# Reshaping a minibinder against an outer membrane beta-barrel

The target is an outer membrane protein beta-barrel domain-containing protein from Bacteroidota.

Target sequence: MVMRFAGALLYLTALSAIGQESTYKGVPVAEPLLVRGSVAISPGFMLQHPVTNIYVVGKLEVFTDKRISLRGEGLWYIDSQQRTPVLQQNSQLAFGPFYHFTSKRLDLCIGFEPGVAFSRPVRDTTFLEPAPLRAIPNMALCAGLTYSIWDYFQFFVDARYVHARYTGPYSNGLPLDEVLLGAGLGWQVPVKRLIKK

Starting binder sequence: SFLKKFFFKFYLIWFADFTGASKFEVDGDTFTLYYKDDDGNVSIFTFELDDDGNLSLYPDDDGDDDDLADMVYLFYLFLKFVLFIIDKLEQ

Predicted starting complex, target first:
Amino acid sequence: MVMRFAGALLYLTALSAIGQESTYKGVPVAEPLLVRGSVAISPGFMLQHPVTNIYVVGKLEVFTDKRISLRGEGLWYIDSQQRTPVLQQNSQLAFGPFYHFTSKRLDLCIGFEPGVAFSRPVRDTTFLEPAPLRAIPNMALCAGLTYSIWDYFQFFVDARYVHARYTGPYSNGLPLDEVLLGAGLGWQVPVKRLIKK
Amino acid sequence: SFLKKFFFKFYLIWFADFTGASKFEVDGDTFTLYYKDDDGNVSIFTFELDDDGNLSLYPDDDGDDDDLADMVYLFYLFLKFVLFIIDKLEQ
């Protein structure tokens, strides 16, 4: 296990050295002060419950150099796709650094985003009180693949693992771990190029 | 800068809540975490953001004496990295 993980890490490191370009045929891919905004629809598949949640996701991201960006994400909880949902609300806000491996029009990224979820379970069947809306800490491990089209637009897909636990009247808390798969459209503004220095 | 102070407080409050700190105290740019174990022993960790925007952790212990100190140190490195990113953005 450890040797296979170390081998995979070394291979990914070598790929990053090959794929580090900031432009491809004049199209900005990753460069300092590149601002990227995007919108996605993301189903979320809960791990401890047979429930699929639906989110609209907004992202805003600023690159510090060819490889590193700081991203903020807002996830708007829309609905659940099951007859017996677990959550009434689970909108989320998260921020974190992302590392990018870019080659031509393709951008593969990974990131880590501590954040907060505003969570309300559907009900509390054994308790005297209805389940309250609570702001709970969560964290997310993210991976994404972005393809730049034309000068300023992108398609992307991503995967997001969220670790979270709702604490309230439940004796051990309600686990809210979730895997999200998202797809969406983005746009970017190469701020340095617009200054024309 | 405002962004540095915002993320300093946001991530430290997040960390205190996520790891189950017994309490935390904020005094300007100083953030102190208190952890109490089942035996009543209290572990204290202090994060400080100086006037130049540099992050410090006290005590600065690099031993392998417990898992909590390791976790706090890893978080310190993460927060230091985020604050460095913000410095790069503000240049």

All complexes here are computer models, so structures and binding outcomes alike are predicted rather than measured.

## 1. What happens when Trp14 goes to Leu, Asp17 to Ile and Phe18 to Tyr?

All three sit on the binder's first helix and touch the target's Pro137. Trp14 also lies against target Pro114 and hydrogen bonds to the backbone of Gly115 and Asn138, while Phe18 reaches target Met139 and His163.

The result is a large predicted loss, so the starting design remains the parent sequence. The variant cannot be placed reliably on the target. Leucine lacks tryptophan's broad ring and hydrogen-bonding nitrogen, which may matter, but the three changes cannot be separated here.

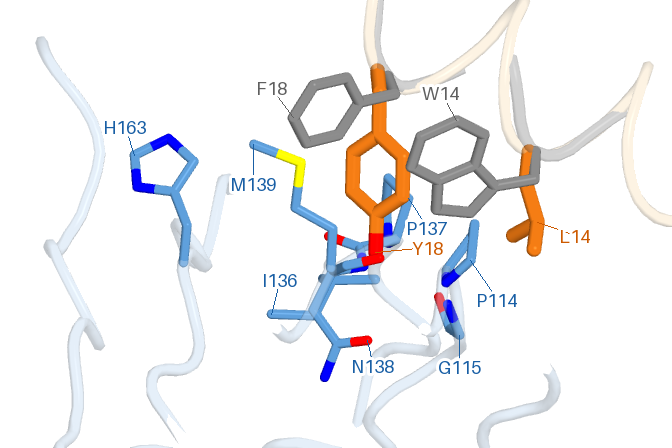
Phe18 to Tyr and Trp14 to Leu, overlaid on the parent's pose near target Gly115, Pro137 and Asn138, with old side chains gray, new ones orange and target residues blue. Each close-up shows one of several predicted models, with close polar atoms joined by dashes; only those that persist from model to model count as bonds in the text.

## 2. How does Ile85 to Gln fare?

Ile85, on the binder's second helix, rests against the target's hydrophobic Ile68 and Leu70.

Computed binding goes up sharply, and this variant becomes the parent sequence. Gln85 keeps both contacts and adds a hydrogen bond to Thr64 in a target loop. Nearby, binder Lys88 gains a salt bridge with target Asp65, though binder Leu89 lets go of target Leu70. Binder Tyr11 and Phe18 also settle against target Phe95 and Asn138, respectively. Glutamine probably suits this boundary because its carbon stem can cover greasy strand residues while its amide reaches the polar loop.

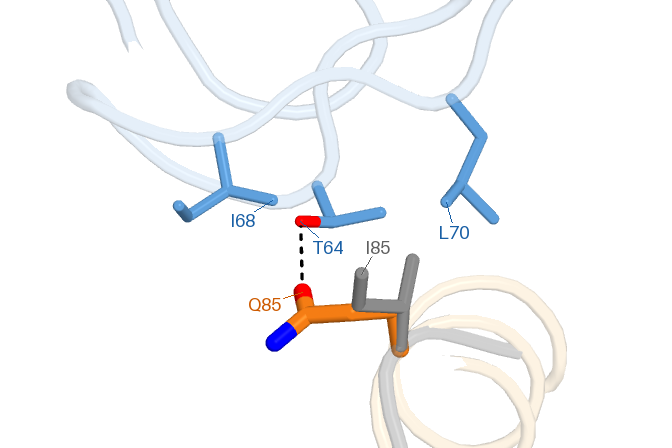
Ile85 to Gln beside target Thr64, Ile68 and Leu70, with the old binder overlaid on the new pose.

## 3. What does Asp17 to Ile do alone?

In the binder's first helix, Asp17 touches only the target's Pro137.

The variant underperforms badly in silico and is dropped. Ile17 still meets that proline, but binder Phe10 loses target Phe95, and binder Trp14 sits less snugly on target Gly115 while picking up Met139. A branched, hydrophobic side chain may nudge the helix out of position, although the contact at 17 itself does not explain the loss.

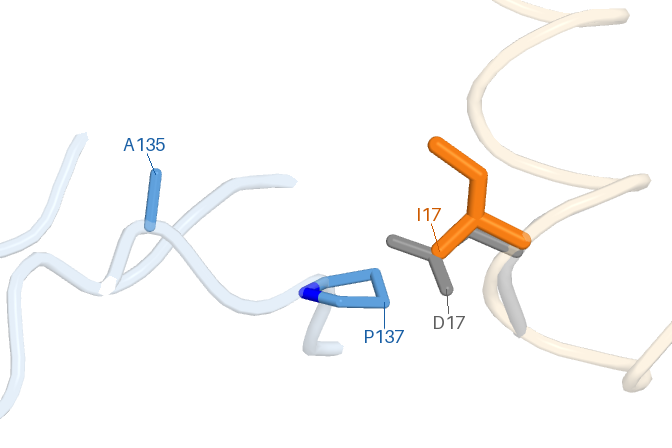
Asp17 to Ile near target Ala135 and Pro137.

## 4. Does Asp70 to Gln make a difference?

Asp70 belongs to the binder's second helix and has no lasting contact with the target.

Computed binding is essentially unchanged, and the parent sequence stays. Gln70 finds no partner either, suggesting that the negative charge here matters little to the interface.

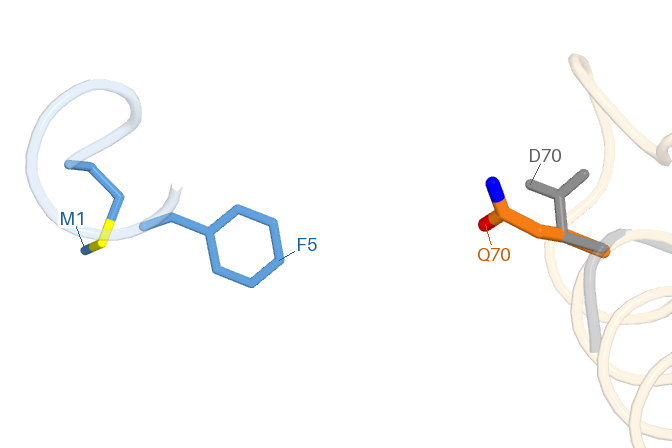
Asp70 to Gln, shown with target Met1 and Phe5.

## 5. What follows from Leu89 to Phe?

Near the end of the binder's second helix, Leu89 nestles against target Val62 and Thr64.

This variant is predicted to bind worse, so leucine stays. Phe89 keeps target Val62 and reaches Leu33 but gives up Thr64, while the distant binder Phe18 loses target Asn138. The larger, rigid ring may fit poorly beside the loop, so reaching a new neighbor need not pay off.

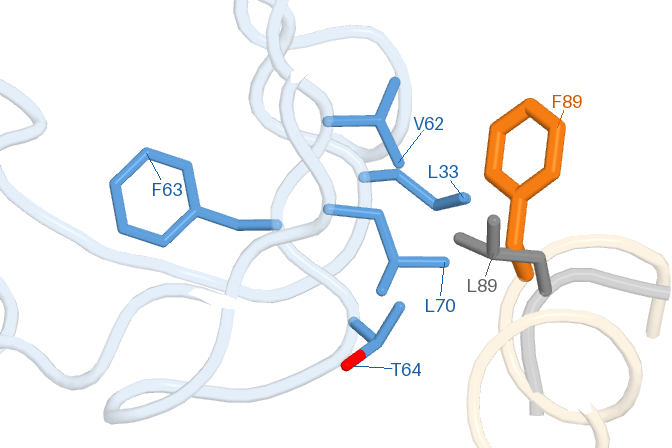
Leu89 to Phe among target Leu33, Val62 and Thr64.

## 6. How do Phe18 to Leu, Ala69 to Tyr and Asp70 to Glu combine?

Binder Phe18 spans the target's Pro137, Asn138, Met139 and His163. Ala69 and Asp70, on the binder's second helix, have no consistent target partners.

The variant performs about as well as the parent sequence in silico and is not adopted. Leu18 retains only target Pro137 and Met139, binder Trp14 loses some contact with target Asn138, and positions 69 and 70 stay unengaged. Covering the proline and methionine may be most of what position 18 needs to do.

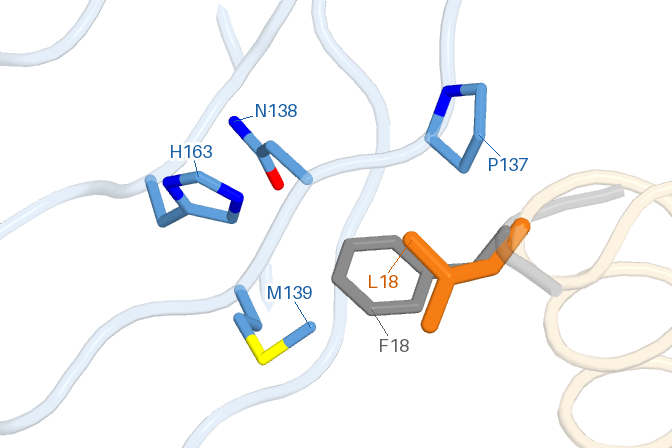
Phe18 to Leu facing target Pro137, Asn138, Met139 and His163.

## 7. What about Phe18 to Tyr by itself?

This change adds a hydroxyl to the binder ring that covers target Pro137 through Met139 and touches His163.

Predicted binding holds level, and Phe18 is kept. Tyr18 loses the histidine contact but preserves the rest, so the patch seems to accept either ring. That points to the changes at 14 and 17 as the likelier trouble in the first variant.

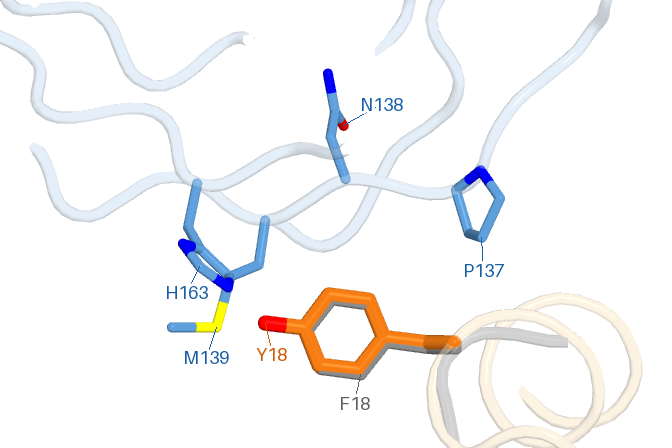
Phe18 to Tyr alongside target Pro137, Asn138, Met139 and His163.

## 8. How does the interface respond to Trp14 to Asn?

The binder's Trp14 lies across target Pro114, Gly115, Pro137 and Asn138, with hydrogen bonds to the backbone of the glycine and asparagine.

Computed binding goes down steeply, and the change is discarded. Asn14 still hydrogen bonds to target Gly115, but the other bond and all of the ring's surface contact disappear. Glycine has no side chain, so it probably leaves a hollow that a large ring fills and a small amide cannot.

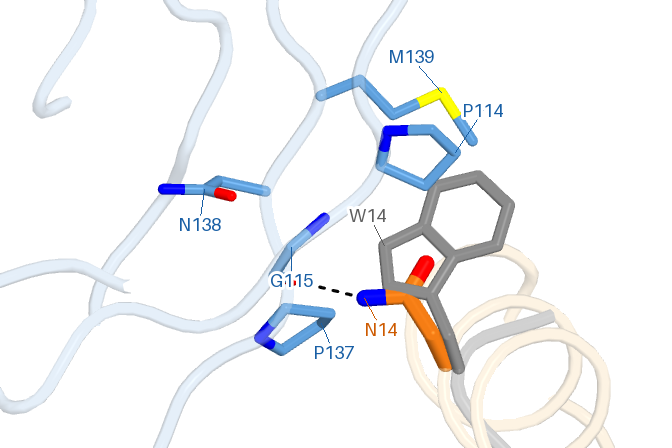
Trp14 to Asn over target Pro114, Gly115, Pro137 and Asn138.

## 9. Where do Leu74 to Pro, Phe81 to Tyr and Lys88 to Met lead?

These all lie on the binder's second helix. Leu74 has no regular target contact, Phe81 leans on target Ile68 and Pro97, and Lys88 touches target Thr64 while pairing with Asp65.

Together the changes are predicted to diminish binding, and none is kept. Tyr81 loses target Ile68, and Met88 only grazes Thr64, with no salt bridge. Binder Leu89 and Phe18 also part from target Thr64 and Asn138, respectively. The missing charge pair, the added hydroxyl or proline's tendency to break helices could each contribute.

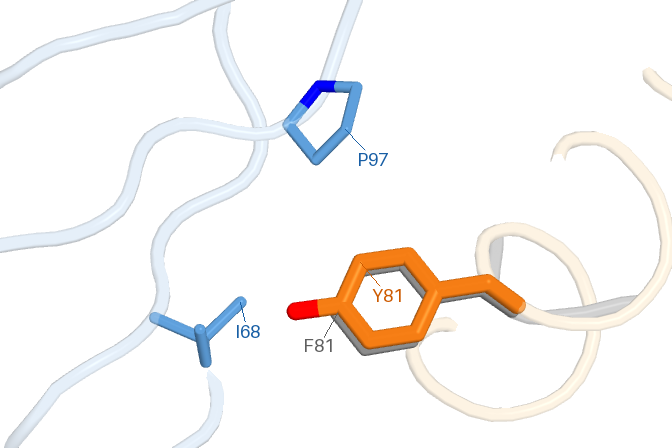
Phe81 to Tyr next to target Ile68 and Pro97.

## 10. What is the effect of Tyr73 to His?

Tyr73, on the binder's second helix, makes no sustained contact with the target.

There is no clear predicted gain or loss, so the parent sequence stands. His73 is equally uninvolved, which probably explains why a smaller, more polar ring is tolerated.

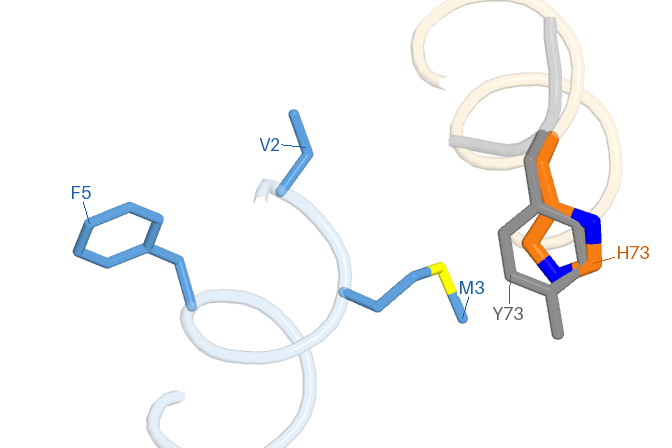
Tyr73 to His, shown with target Val2, Met3 and Phe5.

## 11. How does Phe18 to Leu fare alone?

This isolates a change from the sixth variant, removing the binder ring that meets target Pro137, Asn138, Met139 and His163.

The variant is predicted to bind about as well as the parent sequence, which is retained. Again Leu18 touches just the proline and methionine, and binder Trp14 eases away from target Asn138. A sizable hydrophobic side chain appears sufficient at 18, aromatic or not.

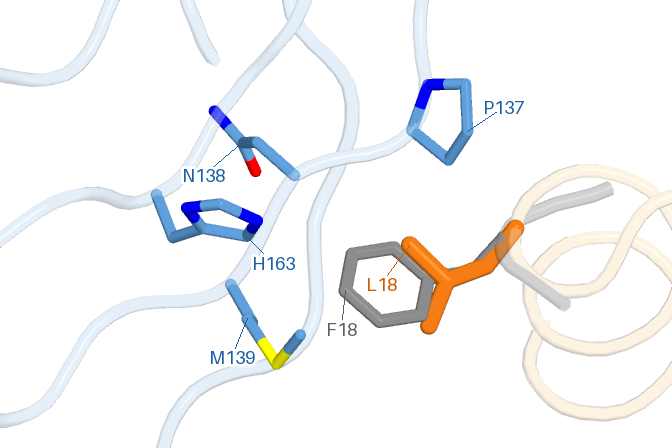
Phe18 to Leu beside target Pro137, Asn138, Met139 and His163.

## 12. What comes of Phe24 to Leu, Asp70 to Trp and Val82 to Tyr?

Neither Phe24, in the binder's first strand, nor Asp70, in its second helix, holds a target contact. Val82, farther along that helix, touches target Pro97.

This variant outperforms the parent sequence in silico and replaces it, carrying all three changes forward. Tyr82 keeps target Pro97 and extends to Leu70 and Gly96, while Leu24 and Trp70 remain off the interface. The ring plausibly fills space over the glycine that valine cannot reach, but no variant tests it alone, so the gain belongs to the set.

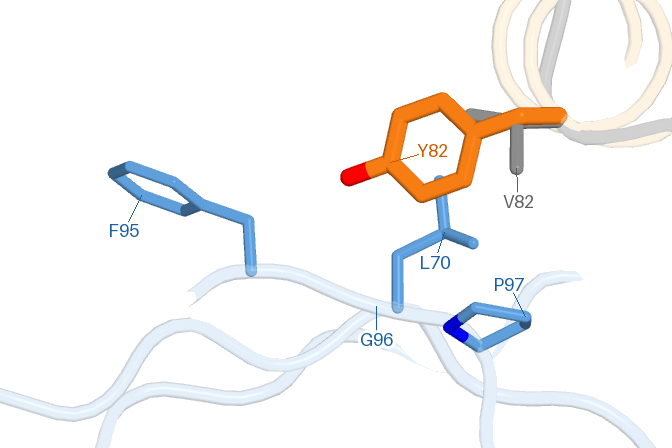
Val82 to Tyr near target Leu70, Gly96 and Pro97.

## 13. What do Asp17 to Ala, Phe18 to Ser and Ile86 to Val do together?

Binder Asp17 and Phe18 share target Pro137, with the ring also covering Asn138, Met139 and His163. On the binder's second helix, Ile86 just brushes target Leu70.

The predicted loss is large, and the parent sequence stays. Modelling gives no dependable arrangement of the complex, so the new contacts are unknown. All three side chains shrink, and small, polar serine may leave the hydrophobic patch uncovered, though no single change can be blamed.

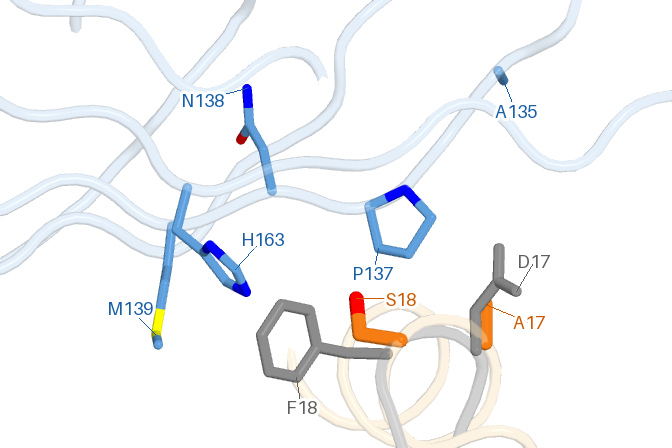
Phe18 to Ser and Asp17 to Ala, overlaid on the parent's pose near target Pro137, Met139 and His163.

## 14. How do Tyr11 to Phe, Asp17 to Ser and Tyr82 to Glu play out?

On the binder's first helix, Tyr11 touches target Phe95 and Pro114 and hydrogen bonds to the Phe95 backbone, while Asp17 meets target Pro137. Binder Tyr82 covers target Leu70, Gly96 and Pro97.

Computed binding goes down, and the variant is set aside. Phe11 keeps its neighbors but lacks the hydrogen bond, Ser17 still touches its proline, and Glu82 reaches only target Pro97. Losing the hydroxyl at 11 and placing a charge on a greasy surface are both plausible costs.

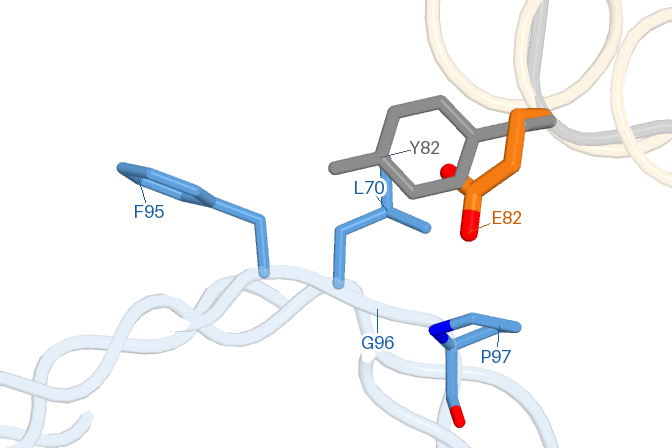
Tyr82 to Glu near target Leu70, Gly96 and Pro97.

## 15. What happens with Phe7 to Leu, Phe78 to His and Leu89 to Val?

Phe7, on the binder's first helix, rests on target Phe95. On its second helix, Phe78 sits among target Pro97, Phe112 and Pro114, and Leu89 meets target Val62 and Thr64.

The variant is predicted to bind much worse and goes no further. Leu7 has no stable contact, His78 loses target Pro114, and Val89 loses target Val62. Thinner hydrophobic coverage across the interface probably adds up, although each change's share is unknown.

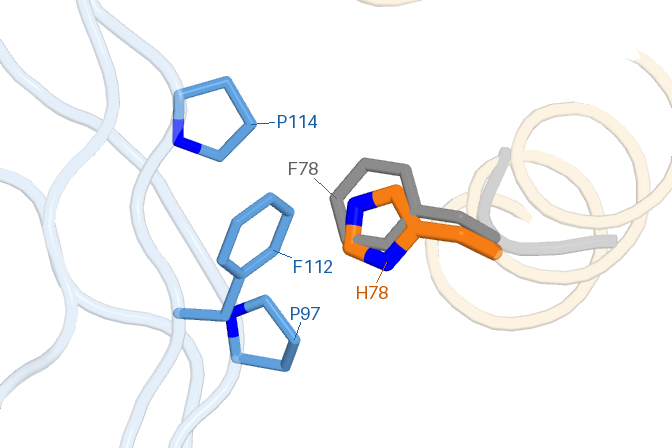
Phe78 to His among target Pro97, Phe112 and Pro114.

## 16. How do Tyr11 to Phe, Phe78 to Asn and Leu89 to Arg fare?

Binder Tyr11 supplies the hydrogen bond to the target's Phe95 backbone. Binder Phe78 covers target Pro97, Phe112 and Pro114, and binder Leu89 adjoins target Val62 and Thr64.

These changes are predicted to diminish binding greatly, and the parent sequence is kept. No trustworthy bound structure emerges. Putting polar and charged side chains against largely hydrophobic sites, while also removing a hydrogen bond, is a likely but unconfirmed explanation.

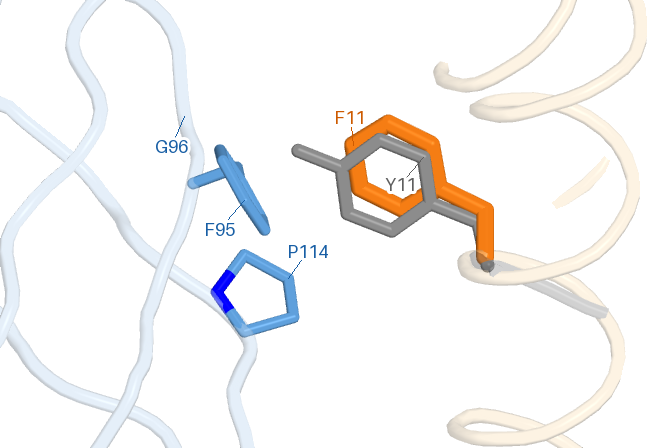
Tyr11 to Phe, overlaid on the parent's pose near target Phe95, Gly96 and Pro114.

## What does this target want from a binder?

The best design is the twelfth variant, which far outperforms the start in silico. It carries Phe24 to Leu, Asp70 to Trp, Val82 to Tyr and Ile85 to Gln.

Final binder sequence: SFLKKFFFKFYLIWFADFTGASKLEVDGDTFTLYYKDDDGNVSIFTFELDDDGNLSLYPDDDGDDDDLAWMVYLFYLFLKFYLFQIDKLEQ

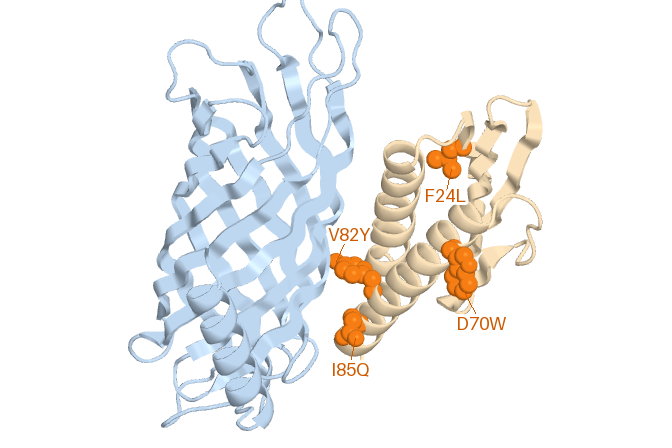
The final complex, with the target pale blue, the binder pale orange and side chains that differ from the start as orange spheres.

The predictions favor two helices that lay large rings across the target's hydrophobic, proline- and glycine-bearing strands. On the binder's first helix, Trp14 has the clearest support, combining broad coverage with hydrogen bonds to the target backbone. Asp is preferred to Ile at 17, while 18 accepts Phe, Tyr or Leu. Binder Phe7, Phe10 and Tyr11 gather around target Phe95, and binder Phe78, Phe81 and Tyr82 around target Pro97, though none of these is tested alone.

Beside the target's loop, the models favor polar partners: binder Gln85 for target Thr64, and probably binder Lys88 for target Asp65, followed by Leu rather than Phe at binder position 89. Binder positions 69, 70 and 73 appear tolerant of the changes tried.

The predictions argue against shrinking the binder's Trp14 and, less directly, against small or charged replacements for its other interface rings, proline within its second helix, and giving up established hydrogen bonds or the salt bridge.